# Shaping a minibinder against YhcF

The target is YhcF, a GntR-family DNA-binding transcriptional regulator from Bacillaceae.

Target sequence: MGLTFDNNRPIYLQLMEYLYGQICRTDLKPGEKLPSVRELAVKVGVNPNTVSRTYMEMERKDIVVSKRGQGTFVTEDITVIQELRKKIADDKIGDFILMMNQIGLKNEEILQLMEQKMASRKEEEE

Starting binder: MSDEDRAHQRGMAYFRPFFEKQDNPKLERLADKAFARAKQGGPDAEDLFNFADLIDAFLQWRASQ

Structure prediction before any mutation:
Amino acid sequence: MGLTFDNNRPIYLQLMEYLYGQICRTDLKPGEKLPSVRELAVKVGVNPNTVSRTYMEMERKDIVVSKRGQGTFVTEDITVIQELRKKIADDKIGDFILMMNQIGLKNEEILQLMEQKMASRKEEEE
Amino acid sequence: MSDEDRAHQRGMAYFRPFFEKQDNPKLERLADKAFARAKQGGPDAEDLFNFADLIDAFLQWRASQ
Repeated sequence: MGLTFDNNRPIYLQLMEYLYGQICRTDLKPGEKLPSVRELAVKVGVNPNTVSRTYMEMERKDIVVSKRGQGTFVTEDITVIQELRKKIADDKIGDFILMMNQIGLKNEEILQLMEQKMASRKEEEE
Repeated sequence: MSDEDRAHQRGMAYFRPFFEKQDNPKLERLADKAFARAKQGGPDAEDLFNFADLIDAFLQWRASQ
């Protein structure tokens, strides 16, 4: 897992963010079984209680479903996953736009720079 | 910075002197007790979950030193 934790932030929140990335990229597919609490704790190197709390919080948000005797599974409701991805993107883009406005960039300028950066990067990679 | 990040940092500053006096097995037992109690619910459940999380973060930090 190559995951490194920032000790200045709650560990369970960082683990949630990591798993959300896997779910939104479909590295963990809808309906897929997550590792057991113990398996993930060993893999990531955290207390099993931290993993348990992570799964509990994800279930509260409907991202996963616990099935008694079977484990924890990614929701089969792709709308929930689409909304999660949109919310994460909206939050990150909103924060980015605010930062750029604070240094004097207008929204149209931000768009033009983003388009230029994305086009240049694609050409250099090919 | 989120409210959760700020609360985590305040909690760590408050508990670090106590945590530094405890060995890892003792801290693990404290975290397990807090977590088990938090799962029973009640008005202190969130604080107990957060206390267990602080211990895990402290142990991660200690292991990296």

All structures and binding outcomes here are computed, not measured.

## Contacts across the three helices

Q: Binder E4 lies against target L13, D5 forms a salt bridge with target R9, and F35 rests on target N49 and S52. What is the expected outcome of E4→A + D5→E + F35→M?

A: Probably diminished binding, so the starting design remains the current lead. E5 keeps the salt bridge and M35 also reaches target R53, but A4 only grazes the target. Lost packing or the missing aromatic ring may be responsible.

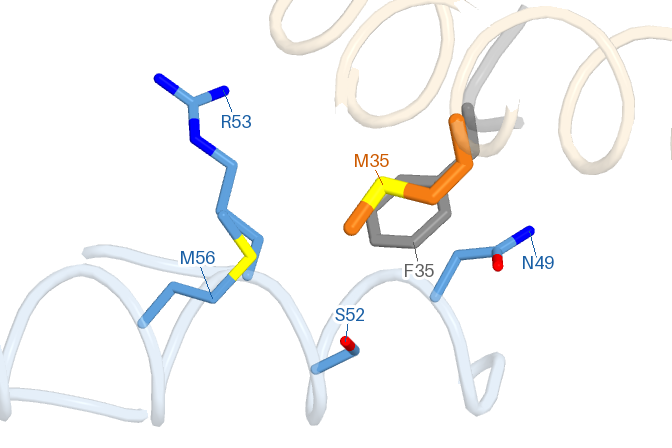
F35→M beside target N49, S52 and R53, with the old side chain gray, the new one orange and target residues blue. Here and below, any dashes link polar atoms that lie close in one sampled model; only those that persist from model to model count as bonds in the text.

Q: Binder D5 pairs with target R9, F49 leans on target R53 and M56, and A57 on target I11. Is D5→E + F49→W + A57→S a gain, a loss or a wash?

A: A predicted gain, and this variant becomes the current lead. E5 still pairs with target R9, W49 adds a backbone hydrogen bond to target R53, and S57 hydrogen-bonds to target N7. The broader ring and added polar contacts plausibly help, though no mutation can claim sole credit.

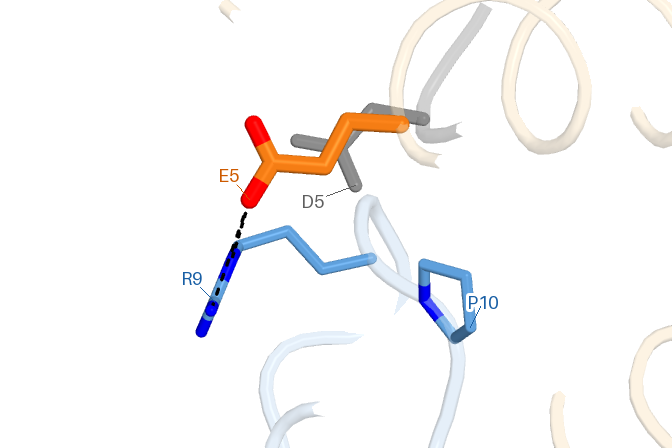
D5→E beside target R9 and P10.

Q: Binder N50 hydrogen-bonds to target R53, and Q60 to the backbone of target G45 while touching target F5. After N50→F + Q60→M, does the binder attach better?

A: No, it is predicted to attach far less well. F50 finds no stable partner, while M60 sits against target F5 and I11. Both hydrogen bonds disappear, along with others nearby, and the added hydrophobic surface apparently cannot compensate.

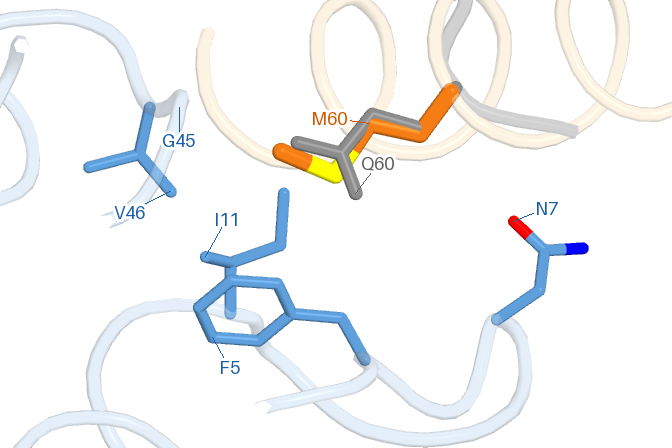
Q60→M among target F5, I11 and G45.

Q: Binder A31 has no lasting target contact, and D56 only brushes target I11, N47 and T50. What should we expect from A31→M + D56→E?

A: Probably improved binding, and both mutations join the current lead. E56 nestles against target I11, V46 and N47, hydrogen-bonding to T50 and the N47 backbone. M31 merely skims target N47, so glutamate's extra reach is the likelier explanation, although it is not tested alone.

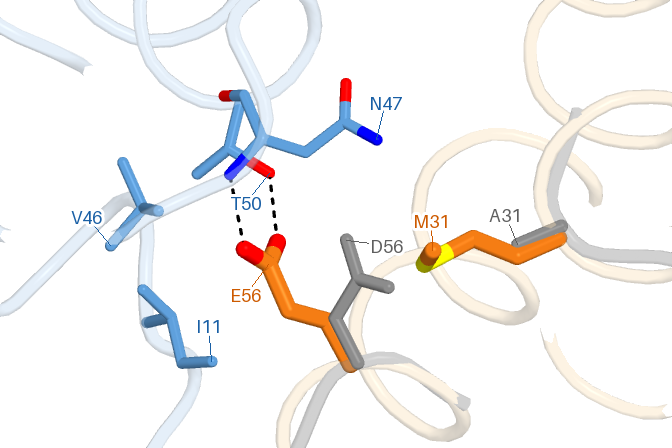
D56→E + A31→M with target I11, V46, N47 and T50.

Q: Binder H8 bonds to the backbone of target N7 and covers N8, R9 and P10. Binder M12 grazes target N7, and E56 holds the contacts just described. Is H8→Q + M12→Y + E56→V a gain, a loss or a wash?

A: A large predicted loss. Q8 retains only target P10, Y12 makes no consistent contact, and V56 scarcely reaches its neighbours. Two anchors seem to weaken at once.

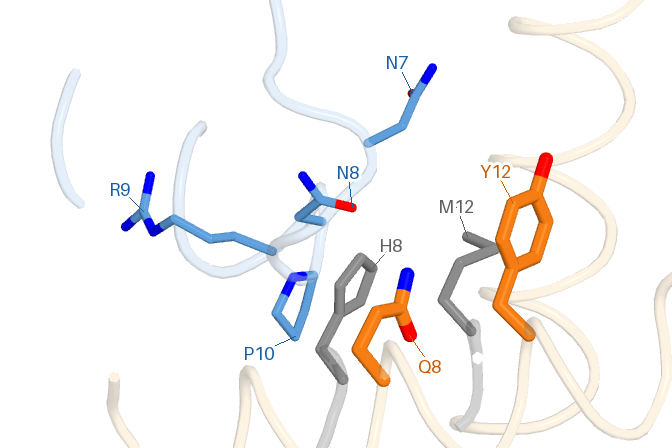
H8→Q + M12→Y along target N7, N8, R9 and P10.

Q: Binder R16 and M31 lightly touch target N7 and N47, respectively. Does R16→K + M31→I make the binder attach better?

A: No, about as before in the prediction, so the current lead stays. K16 has no steady partner, and I31 still skims target N47. These marginal contacts probably contribute little.

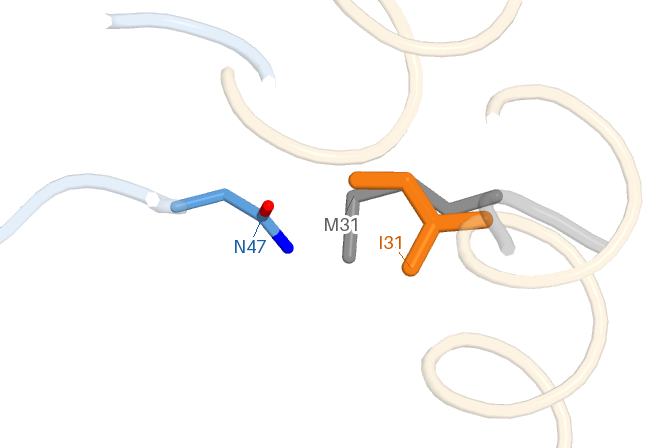
M31→I next to target N47.

## Helix 3 and its partners

Q: Binder D53 sits against target P10 and I11 and hydrogen-bonds to the backbone of I11 and Y12. Binder S57 bonds to target N7 and touches I11. What is the expected outcome of D53→M + S57→Y?

A: Probably greatly diminished binding. M53 lies on target Y12 and R53 without those backbone bonds. Y57 still engages target N7, but binder H8 and Q9 lose their hydrogen bonds. Methionine is a poor substitute for a carboxylate at backbone NH groups, and tyrosine may crowd the loop.

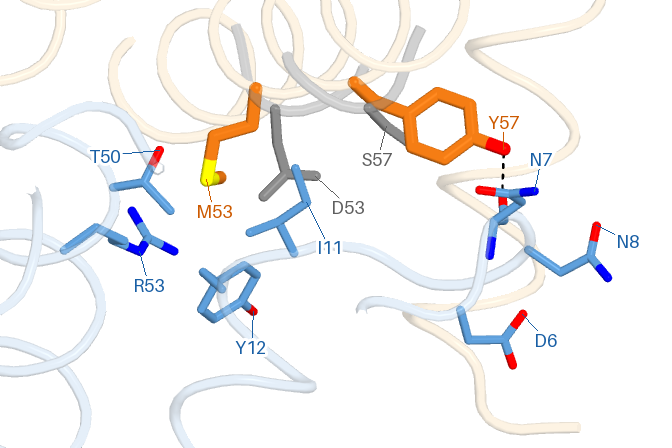
D53→M + S57→Y near target N7, I11, Y12 and R53.

Q: Binder W49 spans target N49, R53 and M56, N50 bonds to target R53, and D53 grips the target backbone at I11 and Y12. Is W49→F + N50→D + D53→S a gain, a loss or a wash?

A: A predicted loss. F49 and D50 hardly meet target R53, and S53 has no persistent contact. The smaller ring covers less, and serine probably cannot reach the backbone that aspartate holds.

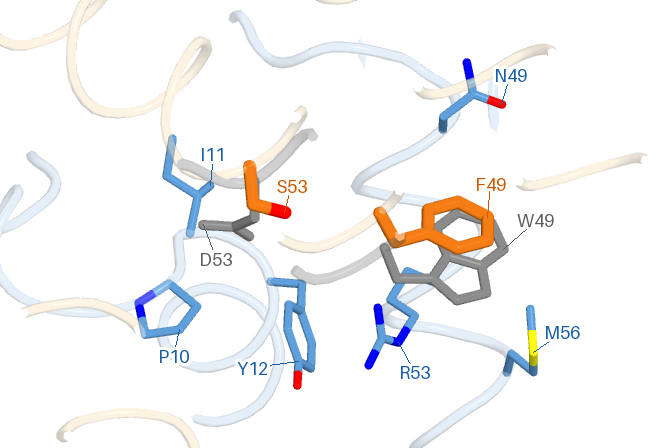
W49→F + D53→S with target I11, Y12, R53 and M56.

Q: Binder E5 pairs with target R9, E56 packs and hydrogen-bonds around target N47, and Q60 bonds to the backbone of target G45. After E5→D + E56→M + Q60→N, does the binder attach better?

A: No, the modelled binding is about the same, and the current lead stands. D5 keeps the salt bridge, while N60 touches target F5 and bonds to N7. M56 gives up the hydrogen bonds but still packs against target I11, V46 and N47, suggesting that reach matters more than charge here.

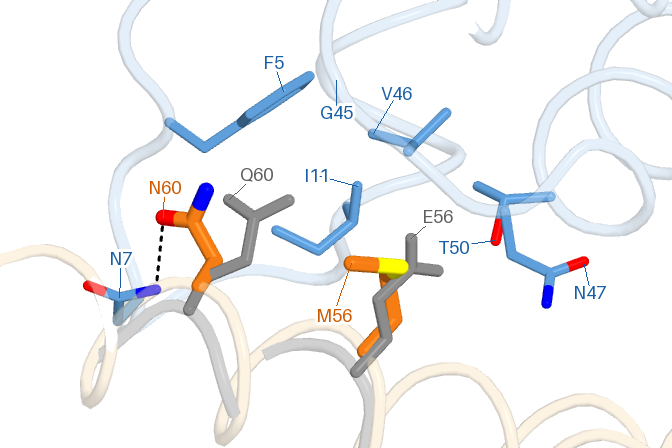
E56→M + Q60→N among target F5, N7, I11, V46 and N47.

## Helices 1 and 2

Q: Binder H8 lies along target N7 to P10, and F35 rests on target N47 and N49. What should we expect from H8→R + F35→K?

A: Probably greatly diminished binding, and the prediction cannot place the binder reliably. There are thus no new contacts to interpret. Replacing two rings with flexible positive side chains might cost packing and bring repulsion from target arginines.

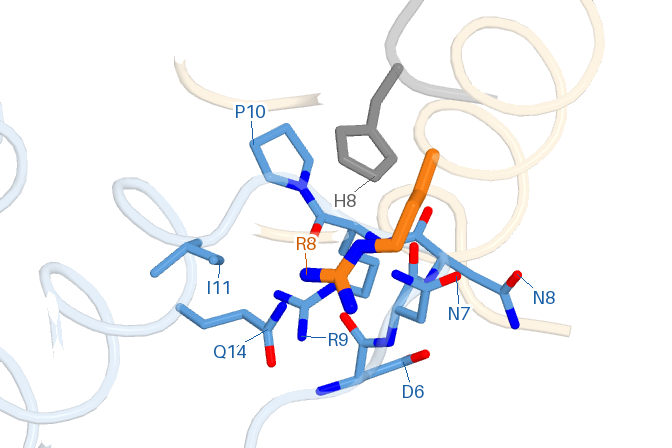
H8→R near target N7, N8, R9 and P10, with the variant overlaid on the earlier design's pose.

Q: Binder E4 touches target L13, E5 pairs with target R9 but lies near the like-charged E17, and D32 grazes target N47. Is E4→D + E5→V + D32→N a gain, a loss or a wash?

A: A predicted wash, leaving the current lead in place. D4 and N32 touch the target only lightly, and V5 rests on target R9. The salt bridge appears dispensable, perhaps because the repulsion from target E17 goes with it.

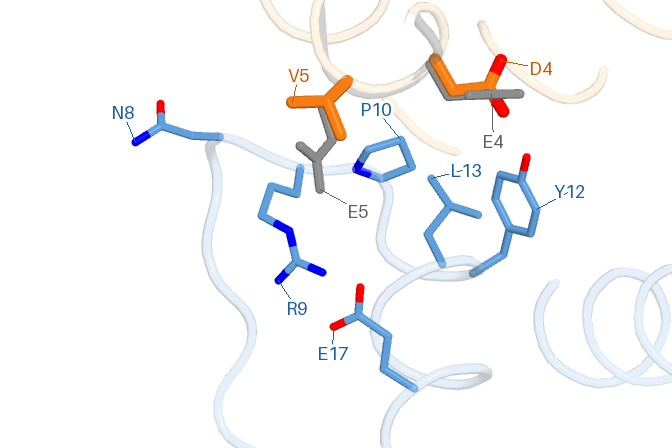
E5→V + E4→D beside target R9, L13 and E17.

Q: Binder Q9 hydrogen-bonds to the backbone of target N8, D32 brushes target N47, and F35 covers target N47 and N49. Does Q9→I + D32→N + F35→M make the binder attach better?

A: No, it is predicted to attach much less well. I9 touches target N8 without the hydrogen bond, N32 bonds to target N47, and M35 keeps the same partners. Since D32→N was tolerated earlier, suspicion falls on the lost backbone bond or the lost ring.

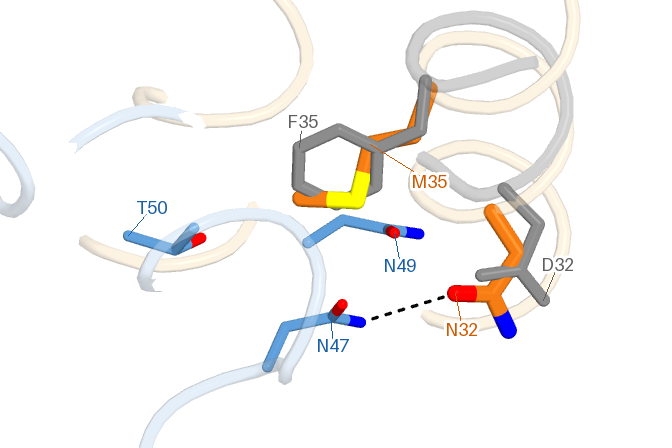
F35→M + D32→N beside target N47, N49 and T50.

Q: Binder D32 skims target N47, while F35 lies over target N47 and N49. What is the expected outcome of D32→Q + F35→S?

A: Probably diminished binding. Q32 gains a hydrogen bond to target N49, but S35 no longer covers N47. Every variant replacing F35 has fared worse in prediction, suggesting that its flat ring suits these amides, though other mutations always accompany the change.

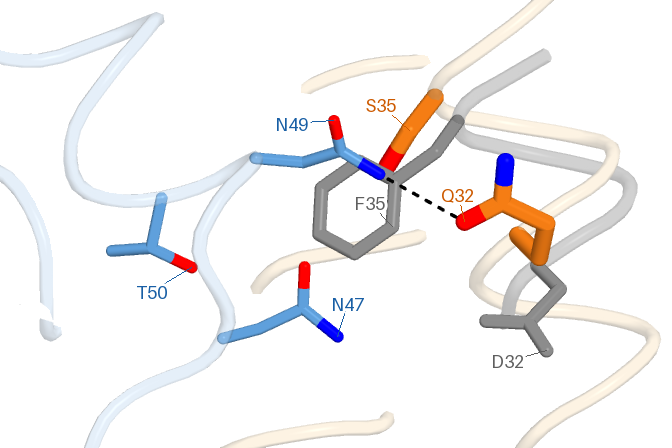
F35→S + D32→Q beside target N47, N49 and T50.

Q: Binder E5 forms a salt bridge with target R9, and M31 just reaches target N47. Is E5→R + M31→F a gain, a loss or a wash?

A: A large predicted loss. R5 pairs with target D6 but sits near the positive R9, and F31 settles on target N47 and N49. Binder H8 and Q9 lose their bonds to the target backbone. Charge repulsion or the bulkier ring may be shifting the binder.

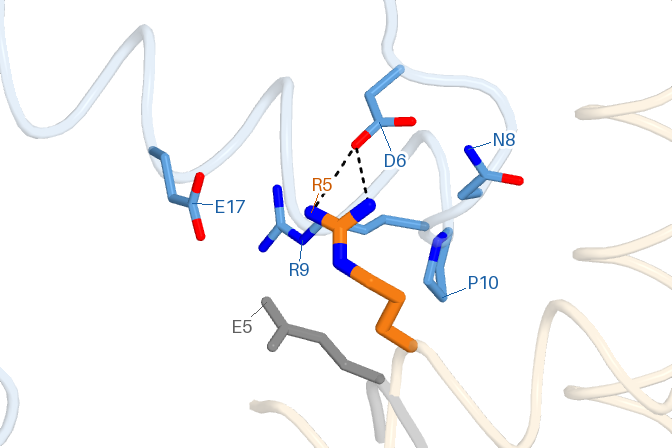
E5→R near target D6, R9 and E17.

## Around target R53 and the N7 loop

Q: Binder M31 grazes target N47, and N50 hydrogen-bonds to target R53. After M31→L + N50→D, does the binder attach better?

A: No, predicted binding is about as before, and the current lead is retained. L31 remains peripheral, and D50 forms a salt bridge with target R53. That may be an even exchange for the hydrogen bond, as binder E46 already pairs with this arginine.

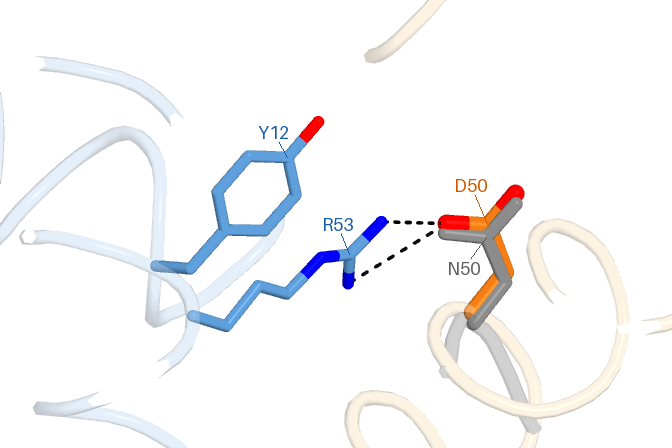
N50→D beside target Y12 and R53.

Q: Binder H8 bonds to the backbone of target N7 and covers N8 to P10, while E56 packs and bonds around target I11, V46, N47 and T50. What should we expect from H8→T + E56→A?

A: Probably greatly diminished binding. T8 keeps only target R9 and P10, and A56 faintly touches target I11 and T50. Both side chains seem too short for their sites, though their separate costs are unknown.

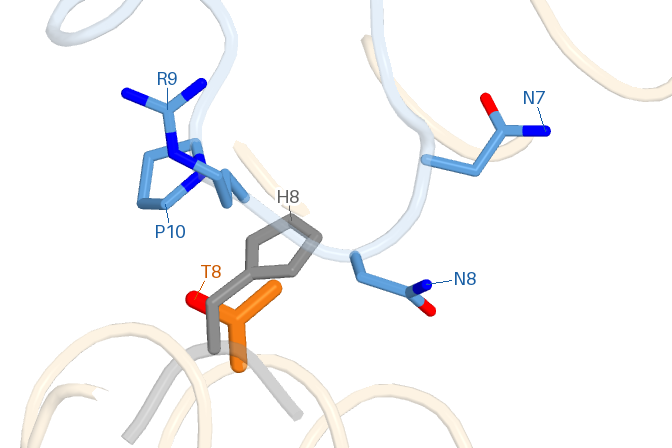
H8→T along target N7, N8, R9 and P10.

## The whole interface

The best design overall carries D5→E + A31→M + F49→W + D56→E + A57→S. It is predicted to bind far better than the start, with a confidently modelled interface.

Final binder: MSDEERAHQRGMAYFRPFFEKQDNPKLERLMDKAFARAKQGGPDAEDLWNFADLIESFLQWRASQ

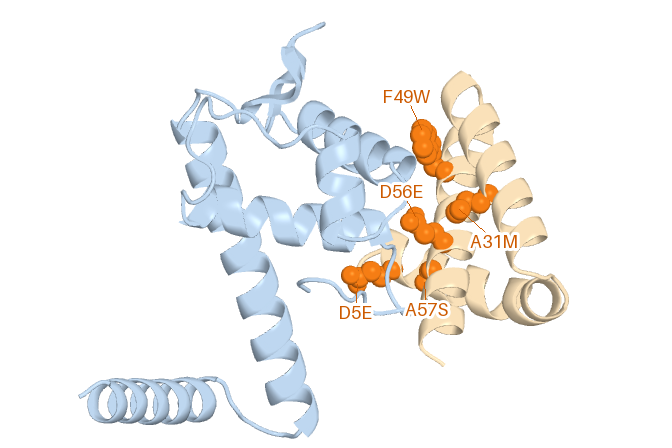
The final complex, with the target pale blue, the binder pale orange and side chains that differ from the start as orange spheres.

Because mutations come in groups, each position's preference is an inference. The predictions favor hydrogen bonds to the target's backbone: binder H8 and Q9 at target N7 and N8, and binder D53 at target I11 and Y12. They also favor a small polar side chain at binder position 57 and an amide at 60.

For packing, they favor phenylalanine at binder 35 over target N47 and N49, and tryptophan at 49 against target R53 and M56. Position 56 suits a long side chain, glutamate or methionine, that reaches target I11, V46 and N47. Position 50 accepts asparagine or aspartate facing target R53, while 31 tolerates methionine, isoleucine or leucine.

The predictions argue against positive charge beside target R9, short side chains at binder 8 and 56, and hydrophobic replacements for the polar residues at binder 9, 50, 53 and 60.